Biochemist: The target is the molecular chaperone Tir, from Burkholderiaceae.

Target sequence: MNVSKGFKDAFDRLIGEFGASIGIPDLEFDEDGLCHIRIDDSYPITFRRDDERYRLSTIGLISDSLPASLDSDFVHDILVANIAPLREDGPAIGVEPTSGTVVLYRNVPLSNLDMHSFQQMLGNFIELQKSWVDRFLEQPFRAV

Starting binder: RERPLKLEAYSSEEPPEELRRRVRAAYLEQEREEGLEPLSEEELEANVERFMRGVRRDNALLNFQYRRFGLKPREKIWYDIPRN

Folding the sequences together gives this model.
């Protein structure tokens, strides 16, 4: 593999600059291309570098499992929210079919990210993640 | 009272009972090494349970990624970002 001197790539520069801005100078992607953070010891988030598509994925936990039942208006709200990626590469809600794990995720082309836009994207992502976590905790799980 | 724990690493595949024992032992060792006031037995168990809830939450996200991206489970580093 031929690599030039000073060969940190744009993914590494972005994550490193972010780490420096928050006092974590060793923030980096691991060998699987993942970087795991916890916000307020409550909101786990993973950044995934996607070199093939040249984009950054941000993936946040909403719930470790689906509630036993979901209110139909709540399901409707989830479907409405999931239009956002069509227009603006905005975050979407996904459910892992085997475990029922619910995540928020957003894909952003790396060419659209600098430190300012990354921090703005992440702030908005965290706010939405917190909101969905609260809403999922409020869902009834009763069998009738 | 809530007490933060400095635990270096664990795997999402580590058996929960074994990890729980390590977490409990780590709290006791931290207490000795740092000269902290001992937690009561009730406080210790509450802290261990709180830590283990966090582990289950974090492992849900890790296991999502292993399944969705075809990755092998391994020890992962988590970076903690405090509230501003």
């Amino acid at each position: 593999m031929n690599v030039s001197k000073g060969f940190k790539d744009a993914f590494d520069r972005l994550i490193g600059e972010f780490g420096a801005s928050i006092g974590i100078p060793d923030l980096e992607f691991d060998e699987d291309g993942l970087c795991h953070i916890r916000i307020d010891d409550s909101y786990p988030i993973t950044f995934r570098r996607d070199d093939e598509r040249y984009r950054l994925s941000t993936i946040g936990l909403i719930s470790d499992s689906l509630p036993a039942s979901l209110d139909s208006d709540f399901v409707h709200d989830i479907l409405v929210a999931n239009i956002a990626p069509l227009r603006e590469d905005g975050p979407a809600i996904g459910v892992e079919p085997t475990s029922g794990t619910v995540v928020l995720y957003r894909n952003v082309p790396l060419s659209n990210l600098d430190m300012h836009s990354f921090q703005q994207m992440l702030g908005n992502f965290i706010e939405l993640q917190k909101s969905w976590v609260d809403r999922f905790l409020e869902q009834p799980f009763r069998a009738v | 009272r809530e007490r933060p724990l400095k635990l270096e690493a664990y795997s999402s595949e580590e058996p929960p009972e074994e990890l729980r024992r390590r977490v409990r032992a780590a709290y006791l060792e931290q207490e000795r090494e740092e000269g902290l006031e001992p937690l009561s037995e009730e406080e210790l168990e509450a802290n261990v349970e709180r830590f283990m809830r966090g582990v289950r939450r974090d492992n849900a996200l890790l296991n999502f990624q292993y399944r969705r991206f075809g990755l092998k489970p391994r020890e992962k580093i988590w970076y903690d970002i405090p509230r501003n």

Structural biologist: All structures and binding outcomes here are computed, not measured.

Biochemist: Tyrosine in place of the binder's Leu61: gain, loss or wash?

Structural biologist: A large predicted loss. From helix 2, this leucine nestles against the target's Pro44, Ile45 and its own Leu61. The mutant has no reliable placement, so the ring probably fits this hydrophobic patch poorly.

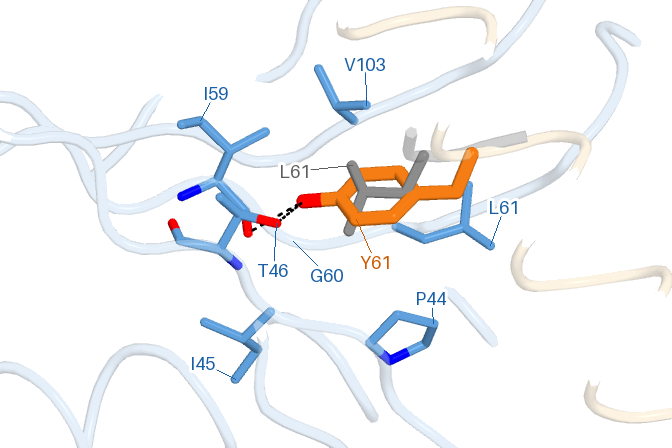
Tyrosine in place of binder Leu61, near target Pro44, Ile45 and Leu61, with the old side chain gray, the new orange and target residues blue. Each close-up shows one of several predicted models, with close polar atoms joined by dashes; a bond that most other predictions lack is treated as absent in the text.

Biochemist: Does the binder attach better with glutamate in place of Trp78?

Structural biologist: No, far less well in the prediction. This strand 2 tryptophan covers the target's His36, Ile37, Arg38 and Pro44. Glutamate makes no lasting contact and the binder shifts, suggesting that the broad ring anchors it.

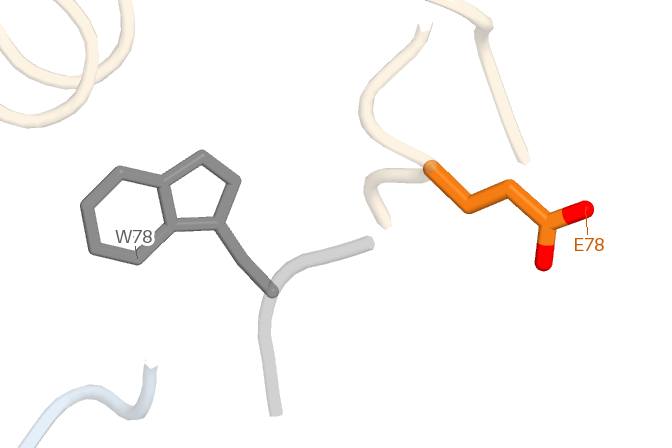
Glutamate in place of Trp78, with the old binder laid onto the new pose and no target residue close enough to draw.

Biochemist: Does histidine in place of Arg57 make the binder less effective?

Structural biologist: Yes, it is predicted to be much less effective. The helix 2 arginine hydrogen-bonds to the backbone of target Asp41 and lies against Ser42, Pro44 and Leu61. Histidine gives no credible pose, perhaps for lack of reach.

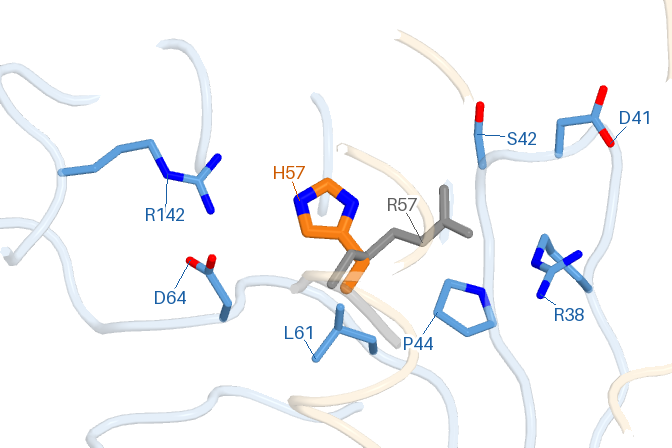
Histidine in place of Arg57, near target Asp41, Ser42, Pro44 and Leu61.

Biochemist: Does isoleucine in place of Ala60 make it stickier?

Structural biologist: Yes, stickier in the model. Alanine, on helix 2, touches only the target's Asp64, while isoleucine also reaches target Leu61, plausibly extending the hydrophobic contact. The binder's Arg50 also gains a salt bridge to target Asp41, though Arg57 loses some contacts. This mutant becomes the parent sequence.

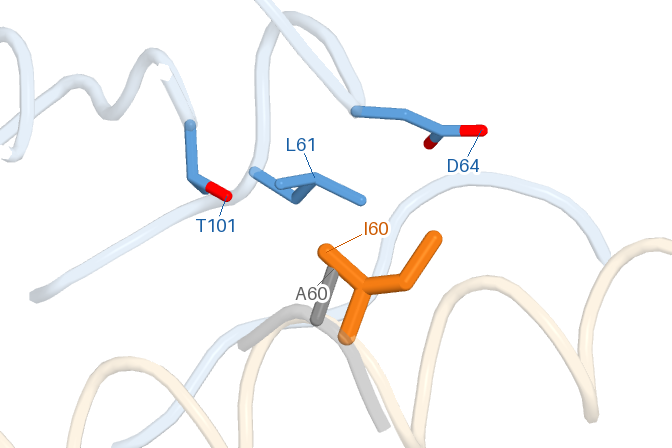
Isoleucine in place of Ala60, near target Leu61 and Asp64.

Biochemist: Quick check on valine in place of Tyr79: gain, loss or wash?

Structural biologist: A large computed loss. This strand 2 tyrosine touches the target's Ile24 and Leu27, and its backbone pairs with His36 and Arg38. Valine keeps the hydrophobic contacts but drops the His36 bond, so the strand pairing may be loosened.

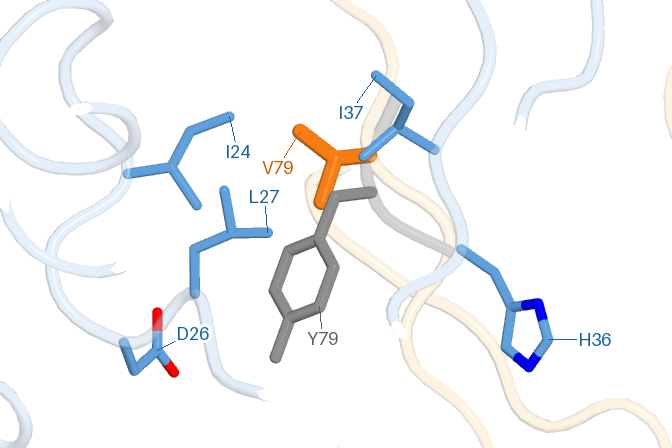
Valine in place of Tyr79, near target Ile24, Leu27 and His36.

Biochemist: Is attachment better with arginine in place of the binder's Leu61?

Structural biologist: No, it is predicted to be far worse, with no dependable pose. A charged group is probably unwelcome where leucine meets the target's Pro44, Ile45 and Leu61.

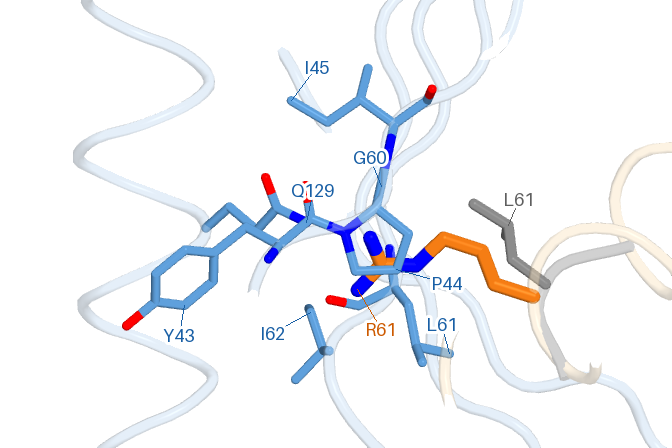
Arginine in place of binder Leu61, laid onto the earlier pose near target Pro44, Ile45 and Leu61.

Biochemist: Is the binder less effective with glutamine in place of Gly54?

Structural biologist: Yes, predicted binding is weaker. Glycine, in helix 2, only grazes the target's Arg38 and Asp41. Glutamine presses against both, but the binder's Tyr10 and Phe51 lose contacts with Arg38, so the added side chain may crowd that arginine.

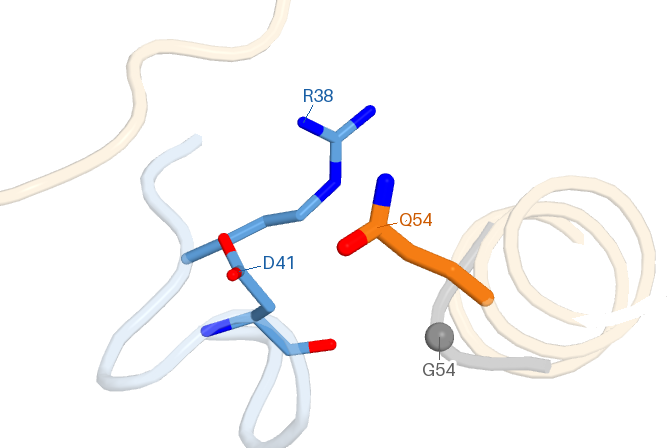
Glutamine in place of Gly54, near target Arg38 and Asp41.

Biochemist: Is it stickier with glutamate in place of Phe69?

Structural biologist: No, the model makes it far less sticky and cannot place it with confidence. The helix 2 phenylalanine rests against the target's Arg48 and Ile59. Glutamate could in principle pair with the arginine, but the ring's nonpolar surface seems to matter more.

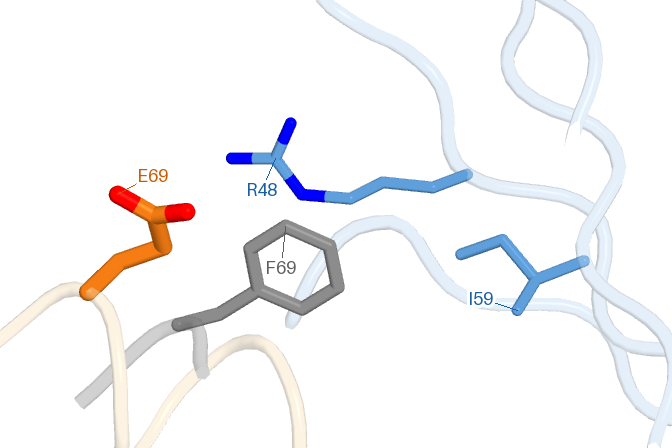
Glutamate in place of Phe69, laid onto the earlier pose near target Arg48 and Ile59.

Biochemist: Alanine in place of the binder's Leu61: gain, loss or wash?

Structural biologist: A large predicted loss, again without a trustworthy pose. Alanine is probably too short to fill the patch at target Pro44, Ile45 and Leu61. With tyrosine and arginine also faring badly, the site appears to want leucine's size as well as its hydrophobicity.

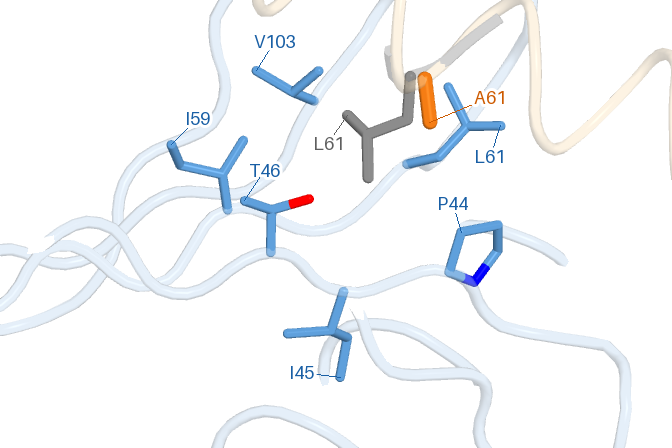
Alanine in place of binder Leu61, near target Pro44, Ile45 and Leu61.

Biochemist: Does it attach better with glutamine in place of Leu71?

Structural biologist: No, computed attachment is much poorer. This loop leucine leans on the target's Asp32. Glutamine keeps that contact, touches Leu34, and hydrogen-bonds to Arg48 and the Asp32 backbone. However, binder Gln65 loses its bond to target Thr46, and binder Tyr10 lets go of target Arg38. The new bonds may not repay those losses.

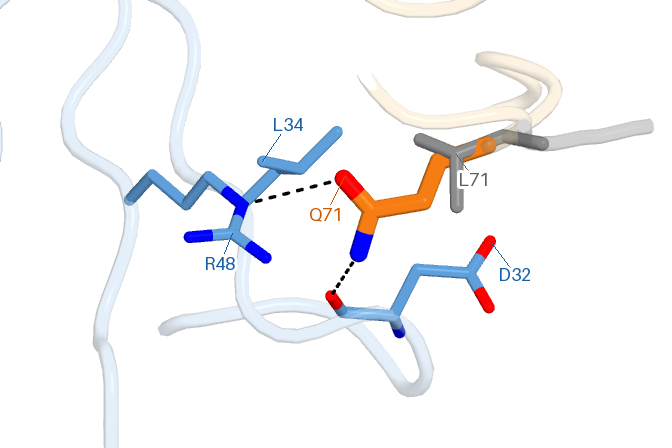
Glutamine in place of Leu71, near target Asp32, Leu34 and Arg48.

Biochemist: Does tyrosine in place of Asp80 make the binder less effective?

Structural biologist: No, more effective, by prediction. In the parent sequence, this strand 2 aspartate sits near the target's Asp41, another negative charge. Tyrosine lies against target Arg38 and Asp40, probably relieving repulsion while adding contact surface. This is the new parent sequence, and it keeps Ile60.

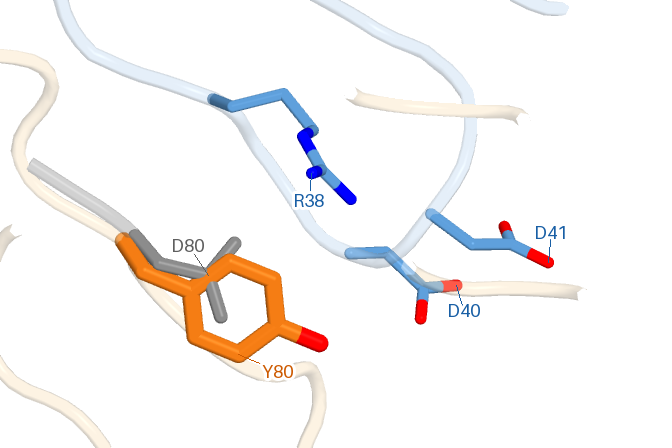
Tyrosine in place of Asp80, near target Arg38, Asp40 and Asp41.

Biochemist: Does serine in place of Asp58 make it stickier?

Structural biologist: No, about equally sticky in the model. The helix 2 aspartate forms a salt bridge with the target's Arg38, whereas serine just brushes Pro44. That bridge appears dispensable.

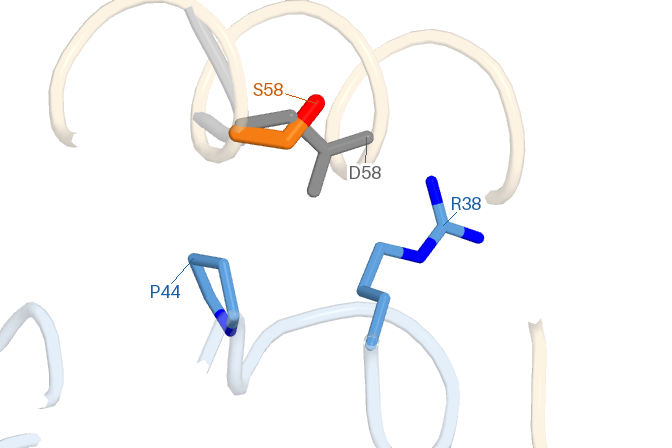
Serine in place of Asp58, near target Arg38 and Pro44.

Biochemist: Arginine in place of Leu7: gain, loss or wash?

Structural biologist: A predicted wash. This loop leucine has no persistent target contact. Arginine hydrogen-bonds to the backbone of target Ile22 and touches Ile24, but contacts lapse elsewhere, including the binder's Arg67 bond to target Ser99, possibly cancelling any benefit.

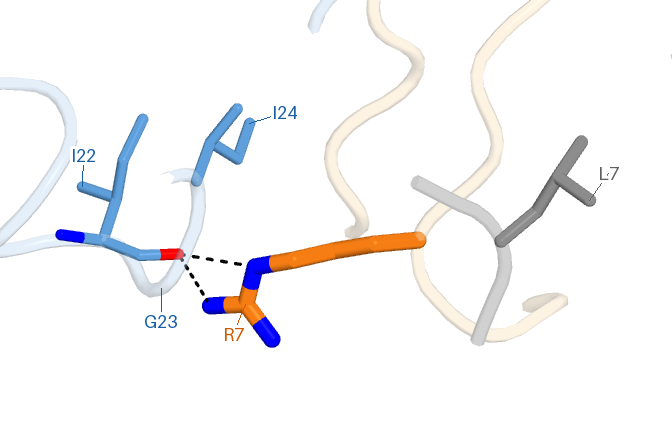
Arginine in place of Leu7, near target Ile22, Gly23 and Ile24.

Biochemist: Is attachment better with leucine in place of Arg74?

Structural biologist: No, it is expected to be far worse. This loop arginine forms salt bridges with the target's Glu31 and Asp32. Leucine instead meets Asp30, Leu34 and His36, and those contacts apparently cannot replace charge pairing with this acidic loop.

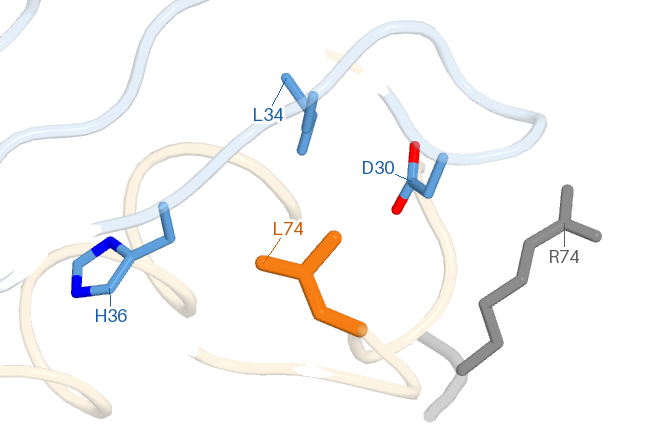
Leucine in place of Arg74, with the old binder laid onto the new pose, near target Asp30, Leu34 and His36.

Biochemist: Is the binder less effective with glutamate in place of Leu36?

Structural biologist: No, about equally effective in the prediction. Neither residue keeps contact with the target from this binder loop, which probably explains the indifference.

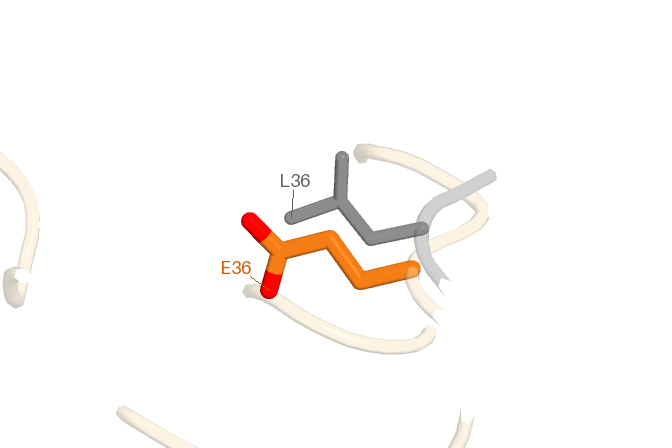
Glutamate in place of Leu36, with no target residue close enough to draw.

Biochemist: Is it stickier with arginine in place of Glu2?

Structural biologist: No, predicted stickiness is about the same. The loop glutamate has no regular partner, while arginine forms a salt bridge with the target's Asp41. A pairing so near the chain's end may be too mobile to add much.

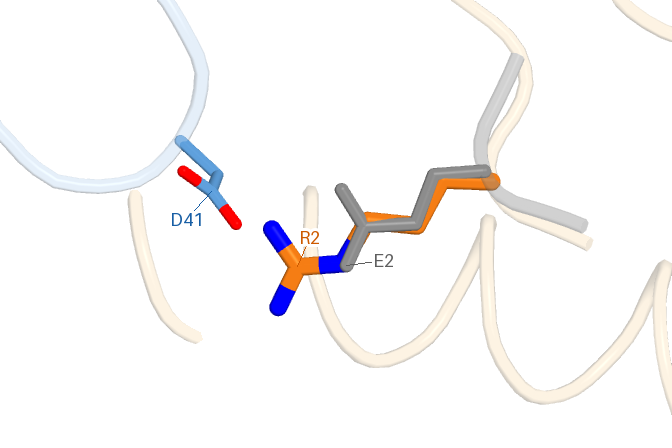
Arginine in place of Glu2, near target Asp41.

Biochemist: Valine in place of Ile81: gain, loss or wash?

Structural biologist: A large modelled loss. From strand 2, isoleucine reaches the target's Ile22, Ile24, Ile37 and Ile39. Valine preserves the backbone bonds to Arg38 and Asp40, but of those isoleucines it touches only Ile39. Being one carbon smaller seems to leave the pocket underfilled.

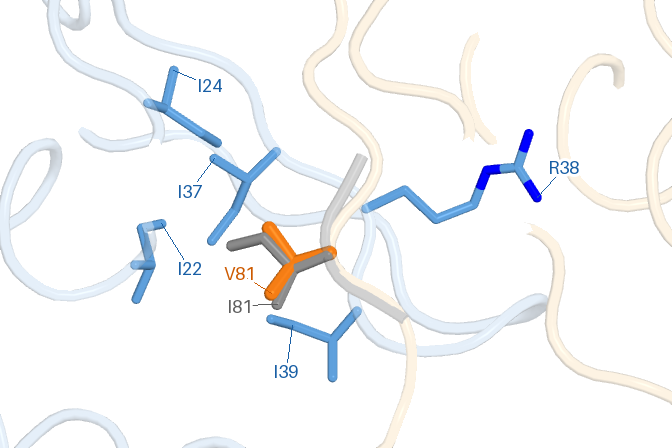
Valine in place of Ile81, near target Ile22, Ile24, Ile37 and Ile39.

Biochemist: Does it attach better with tryptophan in place of Asp58?

Structural biologist: No, far less well, by prediction. Tryptophan trades the salt bridge to target Arg38 for contact with Pro44, and the binder's Tyr10 and Phe51 lose contacts with Arg38 too. Since serine gives up that bridge without penalty, bulk is the likelier cause.

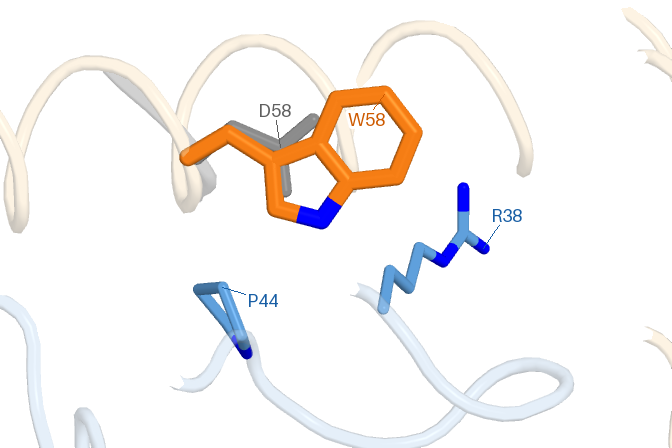
Tryptophan in place of Asp58, near target Arg38 and Pro44.

Biochemist: Which design is best overall?

Structural biologist: The one with isoleucine in place of Ala60 and tyrosine in place of Asp80. It is predicted to bind far better than the starting binder, with a confidently modelled interface.

Final binder: RERPLKLEAYSSEEPPEELRRRVRAAYLEQEREEGLEPLSEEELEANVERFMRGVRRDNILLNFQYRRFGLKPREKIWYYIPRN

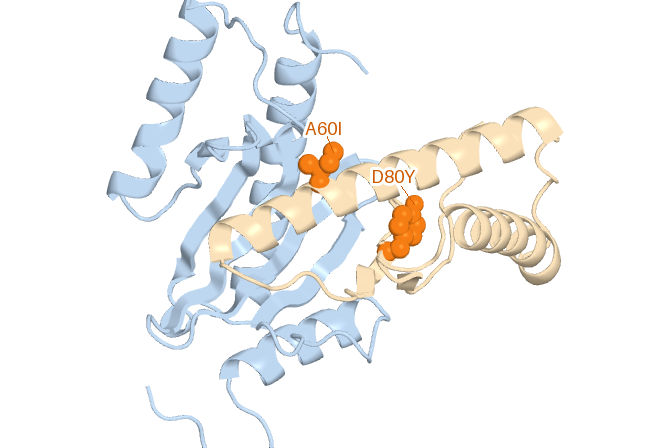
The final complex, with the target pale blue, the binder pale orange and the changed side chains, Ile60 and Tyr80, as orange spheres.

Biochemist: So what does this target want from a binder?

Structural biologist: The predictions favor well-fitted hydrophobic side chains on helix 2 and strand 2. On the helix, that means leucine at 61 against the target's Pro44, Ile45 and Leu61, isoleucine at 60 beside it, and phenylalanine at 69 over target Arg48 and Ile59. On the strand, which pairs with the target's backbone, they favor aromatic rings at 78, 79 and 80, and isoleucine at 81 in the target's isoleucine pocket. They also favor arginine's reach at 57, its positive charge at 74 facing target Glu31 and Asp32, and leucine over glutamine at 71.

They argue against shrinking or charging the hydrophobic anchors, enlarging Leu61, adding bulk at 54 or 58 beside target Arg38, and leaving an acid at 80 near target Asp41. Extra polar contacts from the periphery, as at binder positions 2 and 7, bring no predicted gain.